An exposed isoleucine, set on a helix among lysines and tyrosines, marks the site considered here on YajD, a putative HNH nuclease from Staphylococcaceae. All structures and outcomes below are predictions, with no binding measurements behind them.

Target sequence: MIAIPVRKCSKVNCNKLIPFTETYCDDHKELTKQSNKDYETFRYERDKQFIKEYNKKIWKDTRKSIMLRDDGLCQYCLAEGIIQRAEVVDHFIPMRDAFEKRFDADNLVASCIRHNTLKEQDERRLRNNEITIEEFKLRWRFGNESL

Starting minibinder, 93 residues: MDKEKIDKLIEEMRELLEEKYSDKEDLLELADEFLDKLQESAANGELNEDIIYFLGNRLIRVEQLAQDDDEEDEVINKVIEKFMEIIDEYEAQ

Structure prediction before any mutation:
């Protein structure tokens, strides 16, 4: 079963779980105006910093470990019954959405470039409400049904 | 913003990648897509956080295609540094 990315509503003392593409639940949408400006500044600096993470030895070692674990095969292709060489290691939940999971082996998937690109596009489409979570779940199964 | 400086940094990144990875056609194709989009976005005033995230993911793919072993890759480091310099130059405007 694939883990569905969710996040907590950003309002202080609110514990509603919402899609990872949203900042506030429906009850707190009014906070978006000023809070978006503050969040956009914070996110902008964070988004620049994740690029530096890919130059670290820890990432390089982790990537090699995942390629060995996955036998160098694209796990998304494997879930479709296709044997295809992996070329990259994909963060199933993107670093932008869960920076603390960037080195977690169960959030890392060996992938071919095609699936990595399609998944990135689908993540953007999900964020923009162009596809549903159900459509995303159906497309992005991998390997042995990892969570 | 200093468009001439940004264009120069982009060309420096392209030359570095082409010199080091001349035998990796898939890498160079992704690198050209990355650099062209970066140049377009800076020129159009559209280098916002979402585009930076998109470009960063492309650069990460380039880095992954370049890596074989535990070896440090000075070319990728220089490309990352120049990318960050372009972002800083763009923001200073």
């Amino acid at each position: 079963m694939i883990a569905i990315p969710v996040r907590k509503c950003s309002k202080v003392n609110c514990n509603k779980l919402i899609p990872f593409t949203e900042t506030y639940c429906d009850d707190h949408k009014e906070l978006t105006k000023q809070s978006n400006k503050d969040y956009e500044t914070f996110r902008y600096e964070r988004d620049k910093q994740f690029i530096k993470e890919y130059n670290k030895k820890i990432w390089k070692d982790t990537r090699k470990s995942i390629m060995l674990r996955d036998d160098g095969l694209c796990q998304y292709c494997l879930a479709e019954g296709i044997i295809q060489r992996a070329e990259v290691v994909d963060h199933f939940i993107p670093m932008r959405d869960a920076f603390e999971k960037r080195f977690d082996a169960d959030n890392l998937v060996a992938s071919c470039i095609r699936h990595n690109t399609l998944k990135e596009q689908d993540e953007r489409r999900l964020r923009n409400n162009e596809i549903t979570i159900e459509e995303f779940k159906l497309r992005w199964r991998f390997g042995n049904e990892s969570l | 913003m200093d468009k001439e400086k940004i264009d120069k940094l982009i060309e420096e990144m392209r030359e570095l990648l082409e010199e080091k990875y001349s035998d990796k056609e898939d890498l160079l194709e992704l690198a050209d897509e990355f650099l062209d989009k970066l140049q377009e976005s800076a020129a159009n005033g559209e280098l916002n956080e979402d585009i930076i995230y998109f470009l960063g993911n492309r650069l990460i793919r380039v880095e992954q295609l370049a890596q074989d072993d535990d070896e440090e890759d000075e070319v990728i480091n220089k490309v990352i540094e120049k990318f960050m310099e372009i972002i800083d130059e763009y923001e200073a405007q």

The binder meets the target mainly through helices 3 and 4. Helix 4 covers that isoleucine, target Ile51, along with nearby Lys48 and Asn55, while helix 3 runs from target Tyr44 and Arg96 past Glu120 to Trp59 and Val89. Each trial mutates the working design, meaning the best so far, and is compared with it.

Problem: How does the starting design respond to Y53K+D70Q, in helix 3 and the loop after it?

Solution: The pair is predicted to impair binding and is dropped. Binder Tyr53 rests against target Asp47 and Arg96, while binder Asp70 has no steady partner. The variant cannot be placed reliably on the target. Trading an aromatic ring for a positive charge beside an arginine is a plausible cost, though neither mutation is tested alone.

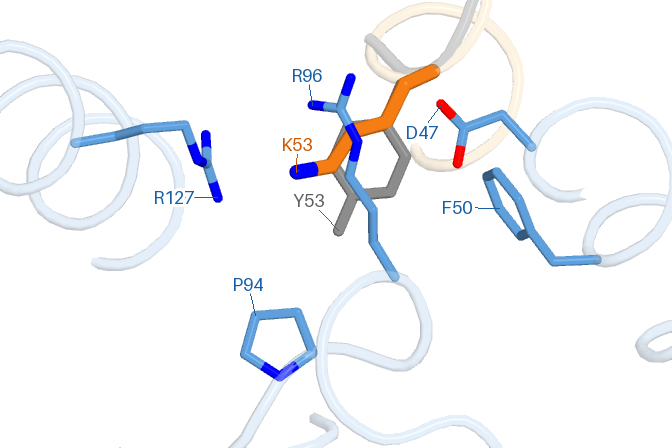
Y53K laid onto the earlier pose near target Asp47 and Arg96, with the old side chain gray, the new one orange and target residues blue. Throughout, dashed lines are the polar contacts of just the one model drawn; the text counts only contacts that most of the models share.

Problem: What does R61Q do in helix 3?

Solution: Predicted affinity rises sharply, and this becomes the working design. Binder Arg61 hydrogen bonds to target Asn116 and Thr117 and forms a salt bridge with Glu120. Glutamine keeps those hydrogen bonds, gives up the bridge and packs against target Ile113. Binder Asp50 also loses its bridge to target Arg96, so the gain may reflect a better fit of the shorter, neutral side chain that outweighs the lost charge pairs.

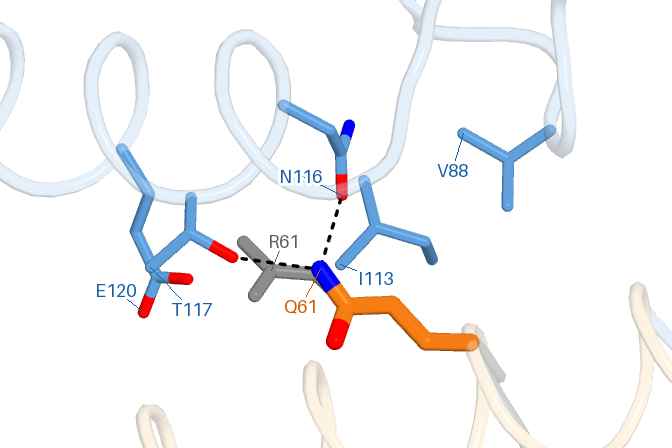
R61Q beside target Ile113, Asn116, Thr117 and Glu120.

Problem: What follows from E72R, a charge reversal in the loop between helices 3 and 4?

Solution: It scores far below the working design and is set aside. Binder Glu72 lies against target Lys56, and with arginine no dependable pose emerges. This stretch of the target is rich in lysines, making repulsion a likely cause.

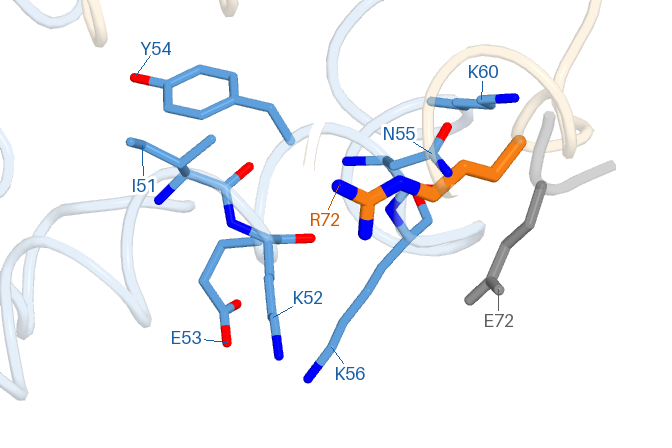
E72R laid onto the earlier pose near target Asn55, Lys56 and Lys60.

Problem: How does N57K+D70E, in helix 3 and that loop, compare?

Solution: Predicted affinity falls, so neither mutation stays. Binder Asn57 hydrogen bonds to target Glu120, whereas lysine only packs there, despite its complementary charge. At binder position 70, a salt bridge with target Lys64 gives way to a backbone hydrogen bond with target Lys60. Either loss could matter.

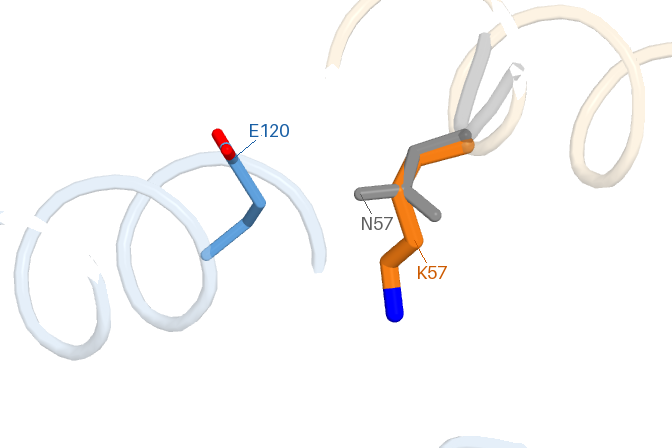
N57K beside target Glu120.

Problem: What is the effect of N57G+E63D, both in helix 3?

Solution: The pair is predicted to be very harmful and is discarded. Glycine removes the side chain that bonds to target Glu120, and aspartate shortens the one lying on target Tyr54. Glycine may also loosen the helix, but the variant's placement is too uncertain to show what changes.

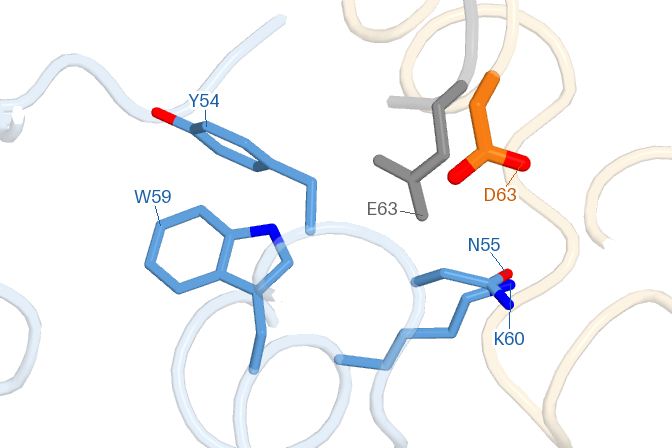
E63D near target Tyr54, Asn55, Trp59 and Lys60.

Problem: How does the loop take D70S+E72K?

Solution: Predicted affinity falls steeply, and the working design stands. Serine cannot reproduce the salt bridge from binder Asp70 to target Lys64, and binder Lys72 puts a positive charge where glutamate meets target Lys56. There is no trustworthy pose, but the resemblance to E72R suggests that this surface disfavors a positive loop.

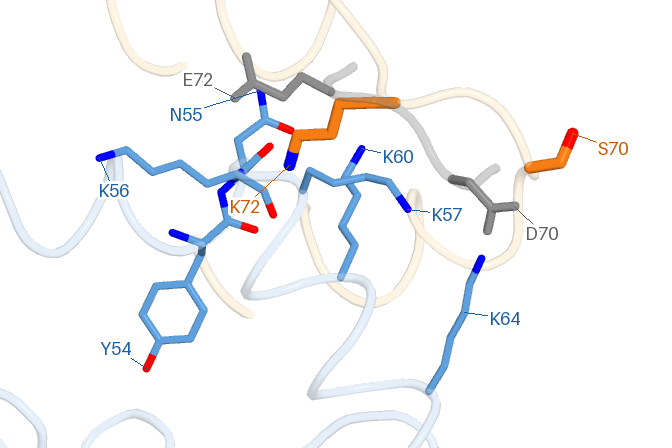
D70S+E72K laid onto the earlier pose near target Lys56, Lys60 and Lys64.

Problem: What happens with D26R+F54S, in helices 2 and 3?

Solution: The pair is predicted to improve binding greatly, and both are carried forward. Binder Asp26 sits near the like charge of target Glu87, and arginine turns that repulsion into a salt bridge. Binder position 54 only grazes target Glu120 before and after. Elsewhere, binder Leu30 gains packing on target Ile113, and binder Leu59 and Ile60 on target Ile51. The charge reversal is the clearer explanation, although it is not isolated.

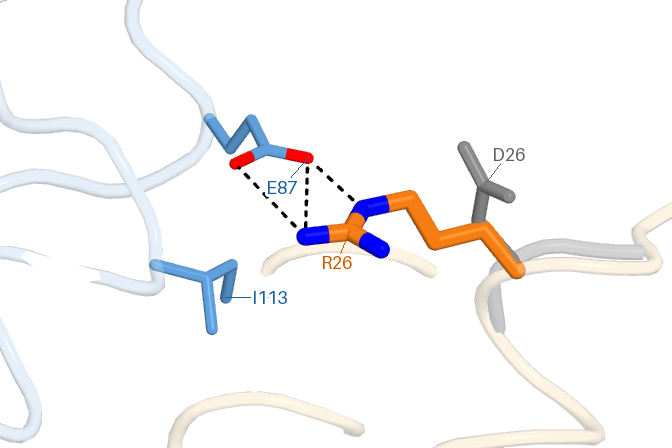
D26R beside target Glu87 and Ile113.

Problem: Where do the conservative helix 3 mutations Y53F+E63D leave the design?

Solution: The variant scores below the working design and is not kept. Binder Tyr53 packs against target Asp47 and Arg96, but phenylalanine, lacking the hydroxyl, retains only the arginine. Binder Asp63 loses glutamate's faint contact with target Ile51, and binder Leu59 comes off that residue too. Either trimming could be responsible.

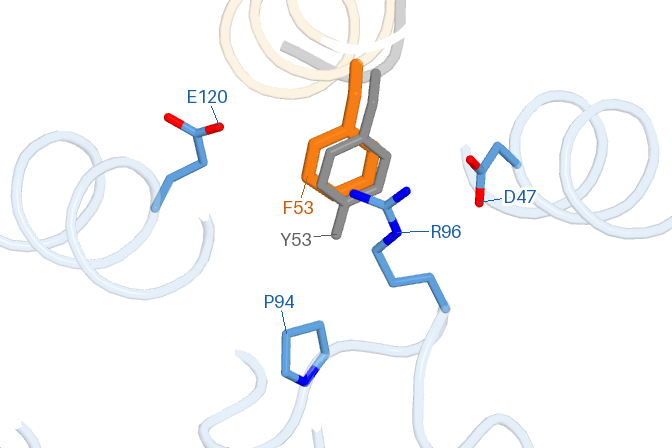
Y53F near target Asp47, Pro94, Arg96 and Glu120.

Problem: What comes of G56M+E91N, in helices 3 and 4?

Solution: Predicted affinity holds about level, and the working design is unchanged. Binder Met56 reaches target Asp47, where glycine merely brushes Ile51. Binder Asn91 gives up glutamate's hydrogen bond and packing with target Tyr44, but also removes a like charge near target Glu45. Gains and losses may cancel.

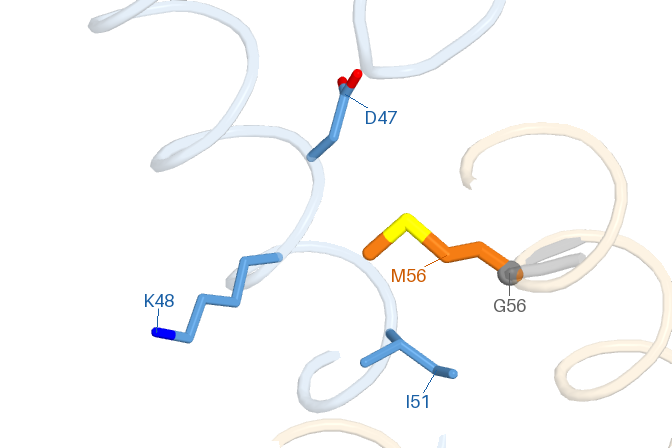
G56M near target Asp47, Lys48 and Ile51.

Problem: How does N77Y fare in helix 4?

Solution: It is predicted to be harmful and is left out. Binder Asn77 hydrogen bonds to target Asn55, while tyrosine just leans on it. The pose shifts, and binder Asp73 and Ile76 lose their own contacts with that asparagine. The ring seems too bulky for a spot suited to a small amide.

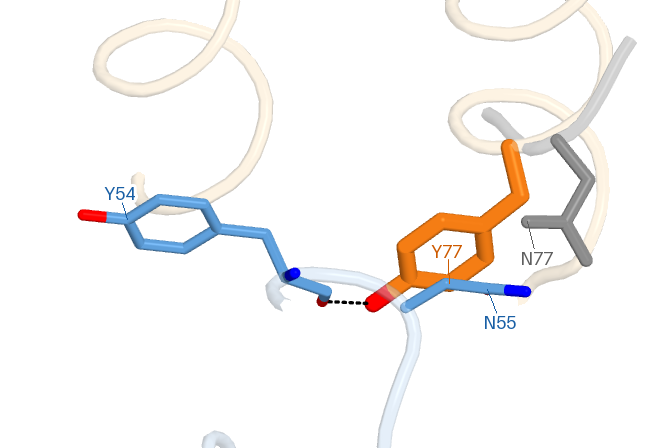
N77Y beside target Tyr54 and Asn55.

Problem: What does L59V+E91L bring to helices 3 and 4?

Solution: The pair is predicted to be harmless, but offers no clear gain and is not adopted. Valine at binder position 59 hardly reaches target Ile51, which leucine covers. Binder Leu91 keeps the packing on target Tyr44, loses the hydrogen bond to it and adds a backbone bond to target Lys37. New hydrogen bonds elsewhere, including binder Ser54 to target Glu120, may compensate.

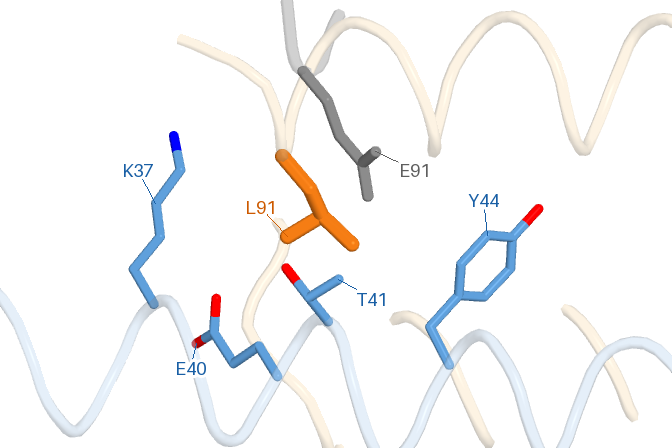
E91L near target Lys37, Glu40, Thr41 and Tyr44.

Problem: What is the result of Q64H, near the end of helix 3?

Solution: It is predicted to impair binding severely, so glutamine stays. Binder Gln64 packs against target Tyr54 and Val88 and hydrogen bonds to target Arg63 and the Val89 backbone. Histidine keeps the backbone bond but loses the bond to the arginine and the contact with the tyrosine. Binder Leu59 and Ile60 also leave target Ile51, suggesting that the rigid ring disturbs how the helix sits.

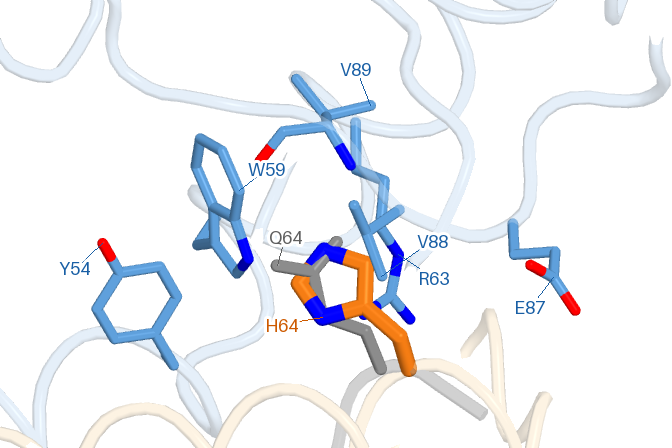
Q64H among target Tyr54, Arg63, Val88 and Val89.

Problem: And L65P, one position along?

Solution: This variant scores far below the working design and is rejected. Binder Leu65 only skims target Glu87 at this stage, so its contacts explain little, and the variant has no reliable pose. Proline lacks the backbone hydrogen that a helix needs and probably distorts the turn carrying binder Gln64.

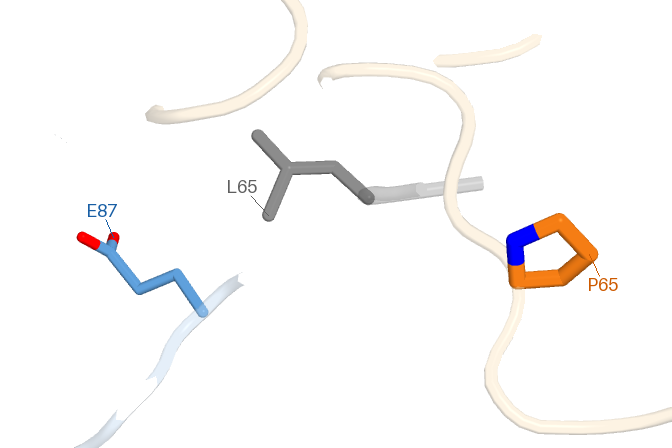
L65P laid onto the earlier pose near target Glu87.

Problem: How does L30I+E81D, in helices 2 and 4, turn out?

Solution: The pair is predicted to be helpful and enters the working design. Binder position 30 packs against target Ile113 with either side chain. Binder Glu81 has no stable contact, whereas the shorter aspartate forms a salt bridge with target Lys52. That bridge is a plausible contributor, though the two mutations are not separated.

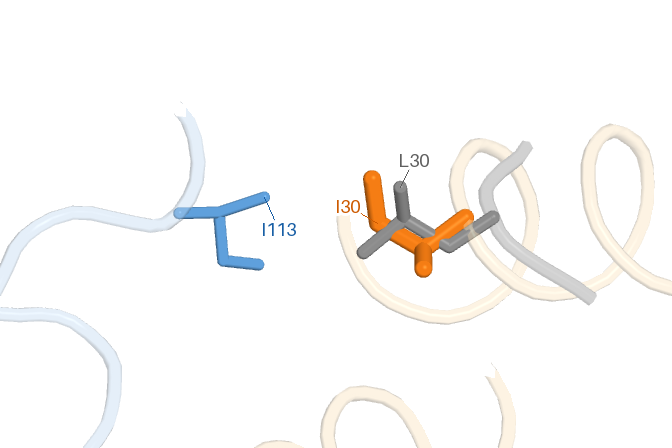
L30I beside target Ile113.

Problem: What does Q64F do in helix 3?

Solution: Predicted affinity falls a long way, and the mutation is dropped. Phenylalanine lies against target Arg63, Glu87, Val88 and Val89 but makes none of glutamine's hydrogen bonds. As with histidine, binder Leu59 and Ile60 lose target Ile51. Packing by a ring apparently cannot replace a flexible amide here.

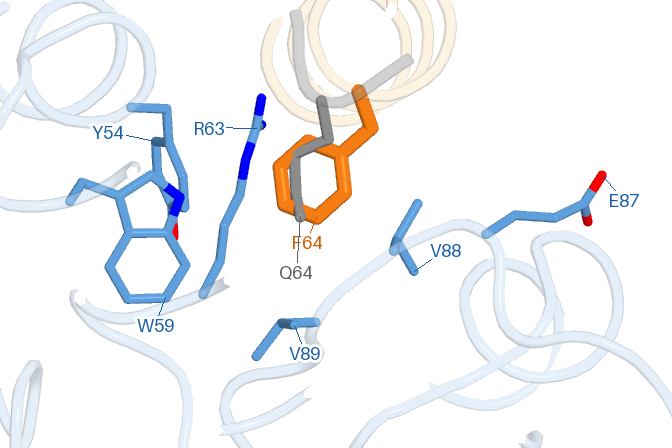
Q64F among target Arg63, Glu87, Val88 and Val89.

Problem: What about Q67E, in the loop after helix 3?

Solution: It scores about level with the working design, which is retained. Binder Gln67 rests on target Lys60 and hydrogen bonds to target Arg63, while glutamate holds neither. New contacts may offset this, among them a salt bridge from binder Glu63 to target Arg63.

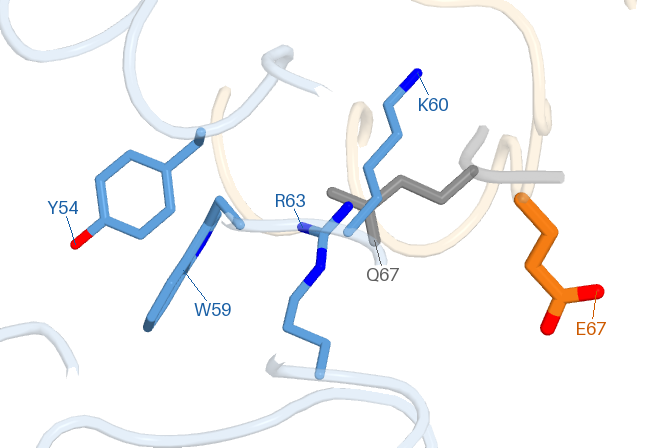
Q67E near target Tyr54, Trp59, Lys60 and Arg63.

Problem: How does helix 4 respond to I76S?

Solution: Predicted binding is essentially unchanged, and the mutation is not taken up. Binder Ile76 packs against target Asn55, which serine scarcely reaches. A hydrophobic contact with this polar residue appears to contribute little.

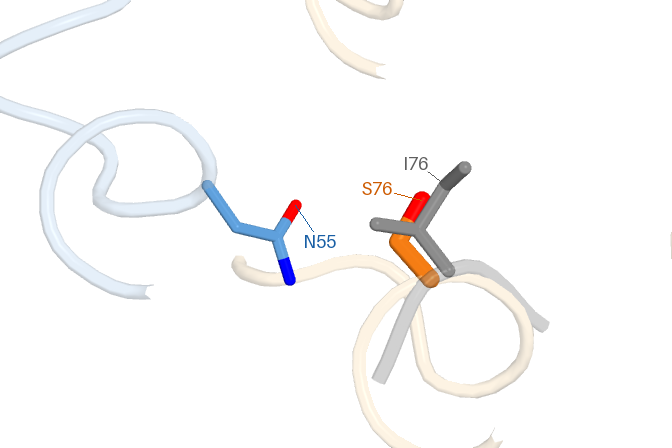
I76S beside target Asn55.

Problem: Where does Y53F+Y90R, in helices 3 and 4, rank?

Solution: It scores below the working design and is passed over. Binder position 53 lies on target Arg96 with either ring, and binder position 90 has no lasting contact either way, so these contacts do not explain the result. Farther off, binder Gln64 loses its packing on target Tyr54 and a hydrogen bond to target Arg63. Every variant lacking binder Tyr53 ranks lower, but each carries a second mutation.

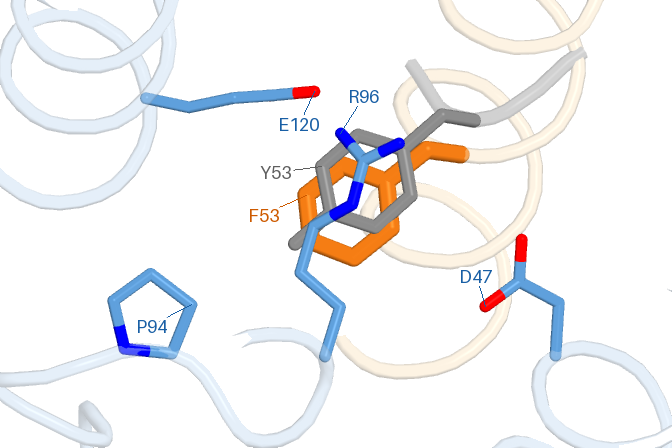
Y53F with target Asp47, Pro94, Arg96 and Glu120.

The best design overall carries D26R+L30I+F54S+R61Q+E81D. It scores far above the start, and its interface is predicted with confidence.

Final sequence: MDKEKIDKLIEEMRELLEEKYSDKERLLEIADEFLDKLQESAANGELNEDIIYSLGNRLIQVEQLAQDDDEEDEVINKVIDKFMEIIDEYEAQ

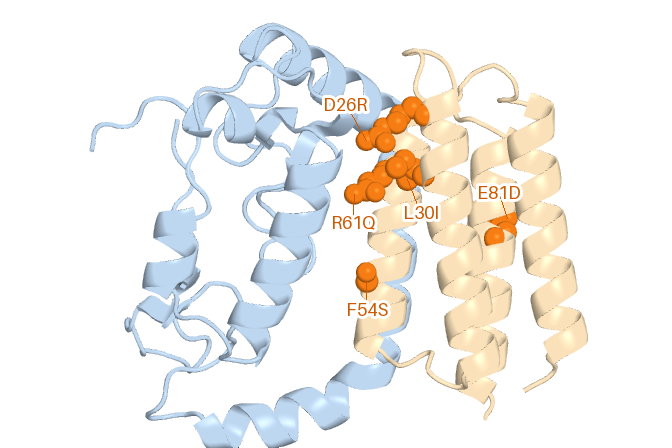
The final complex, with the target pale blue, the binder pale orange and side chains that differ from the start as orange spheres.

Against this target, the predictions favor a binder with neutral amides along helix 3. Binder Gln61 bonds to target Asn116 and Thr117, and binder Gln64 to target Arg63 and the Val89 backbone. On helix 4, binder Asn77 pairs with target Asn55. Single mutations support all three choices. Binder Tyr53 on target Arg96 and binder Asn57 on target Glu120 also look worth keeping, though that evidence comes from paired mutations.

Around these positions, the favored design covers target Ile51 with hydrophobic side chains at binder positions 59, 60, 80 and 83, and target Ile113 with those at 30 and 65. Its charges complement the local surface: binder Arg26 faces target Glu87, binder Asp81 and Asp88 meet target Lys52 and Lys48, and an acidic loop lies beside further target lysines. Binder positions 56, 59, 67, 76 and 91 tolerate the substitutions tried. The predictions argue against a positive charge at binder position 72, rings at 64 or 77, proline at 65 and, less certainly, glycine at 57 or a shortened acid at 63.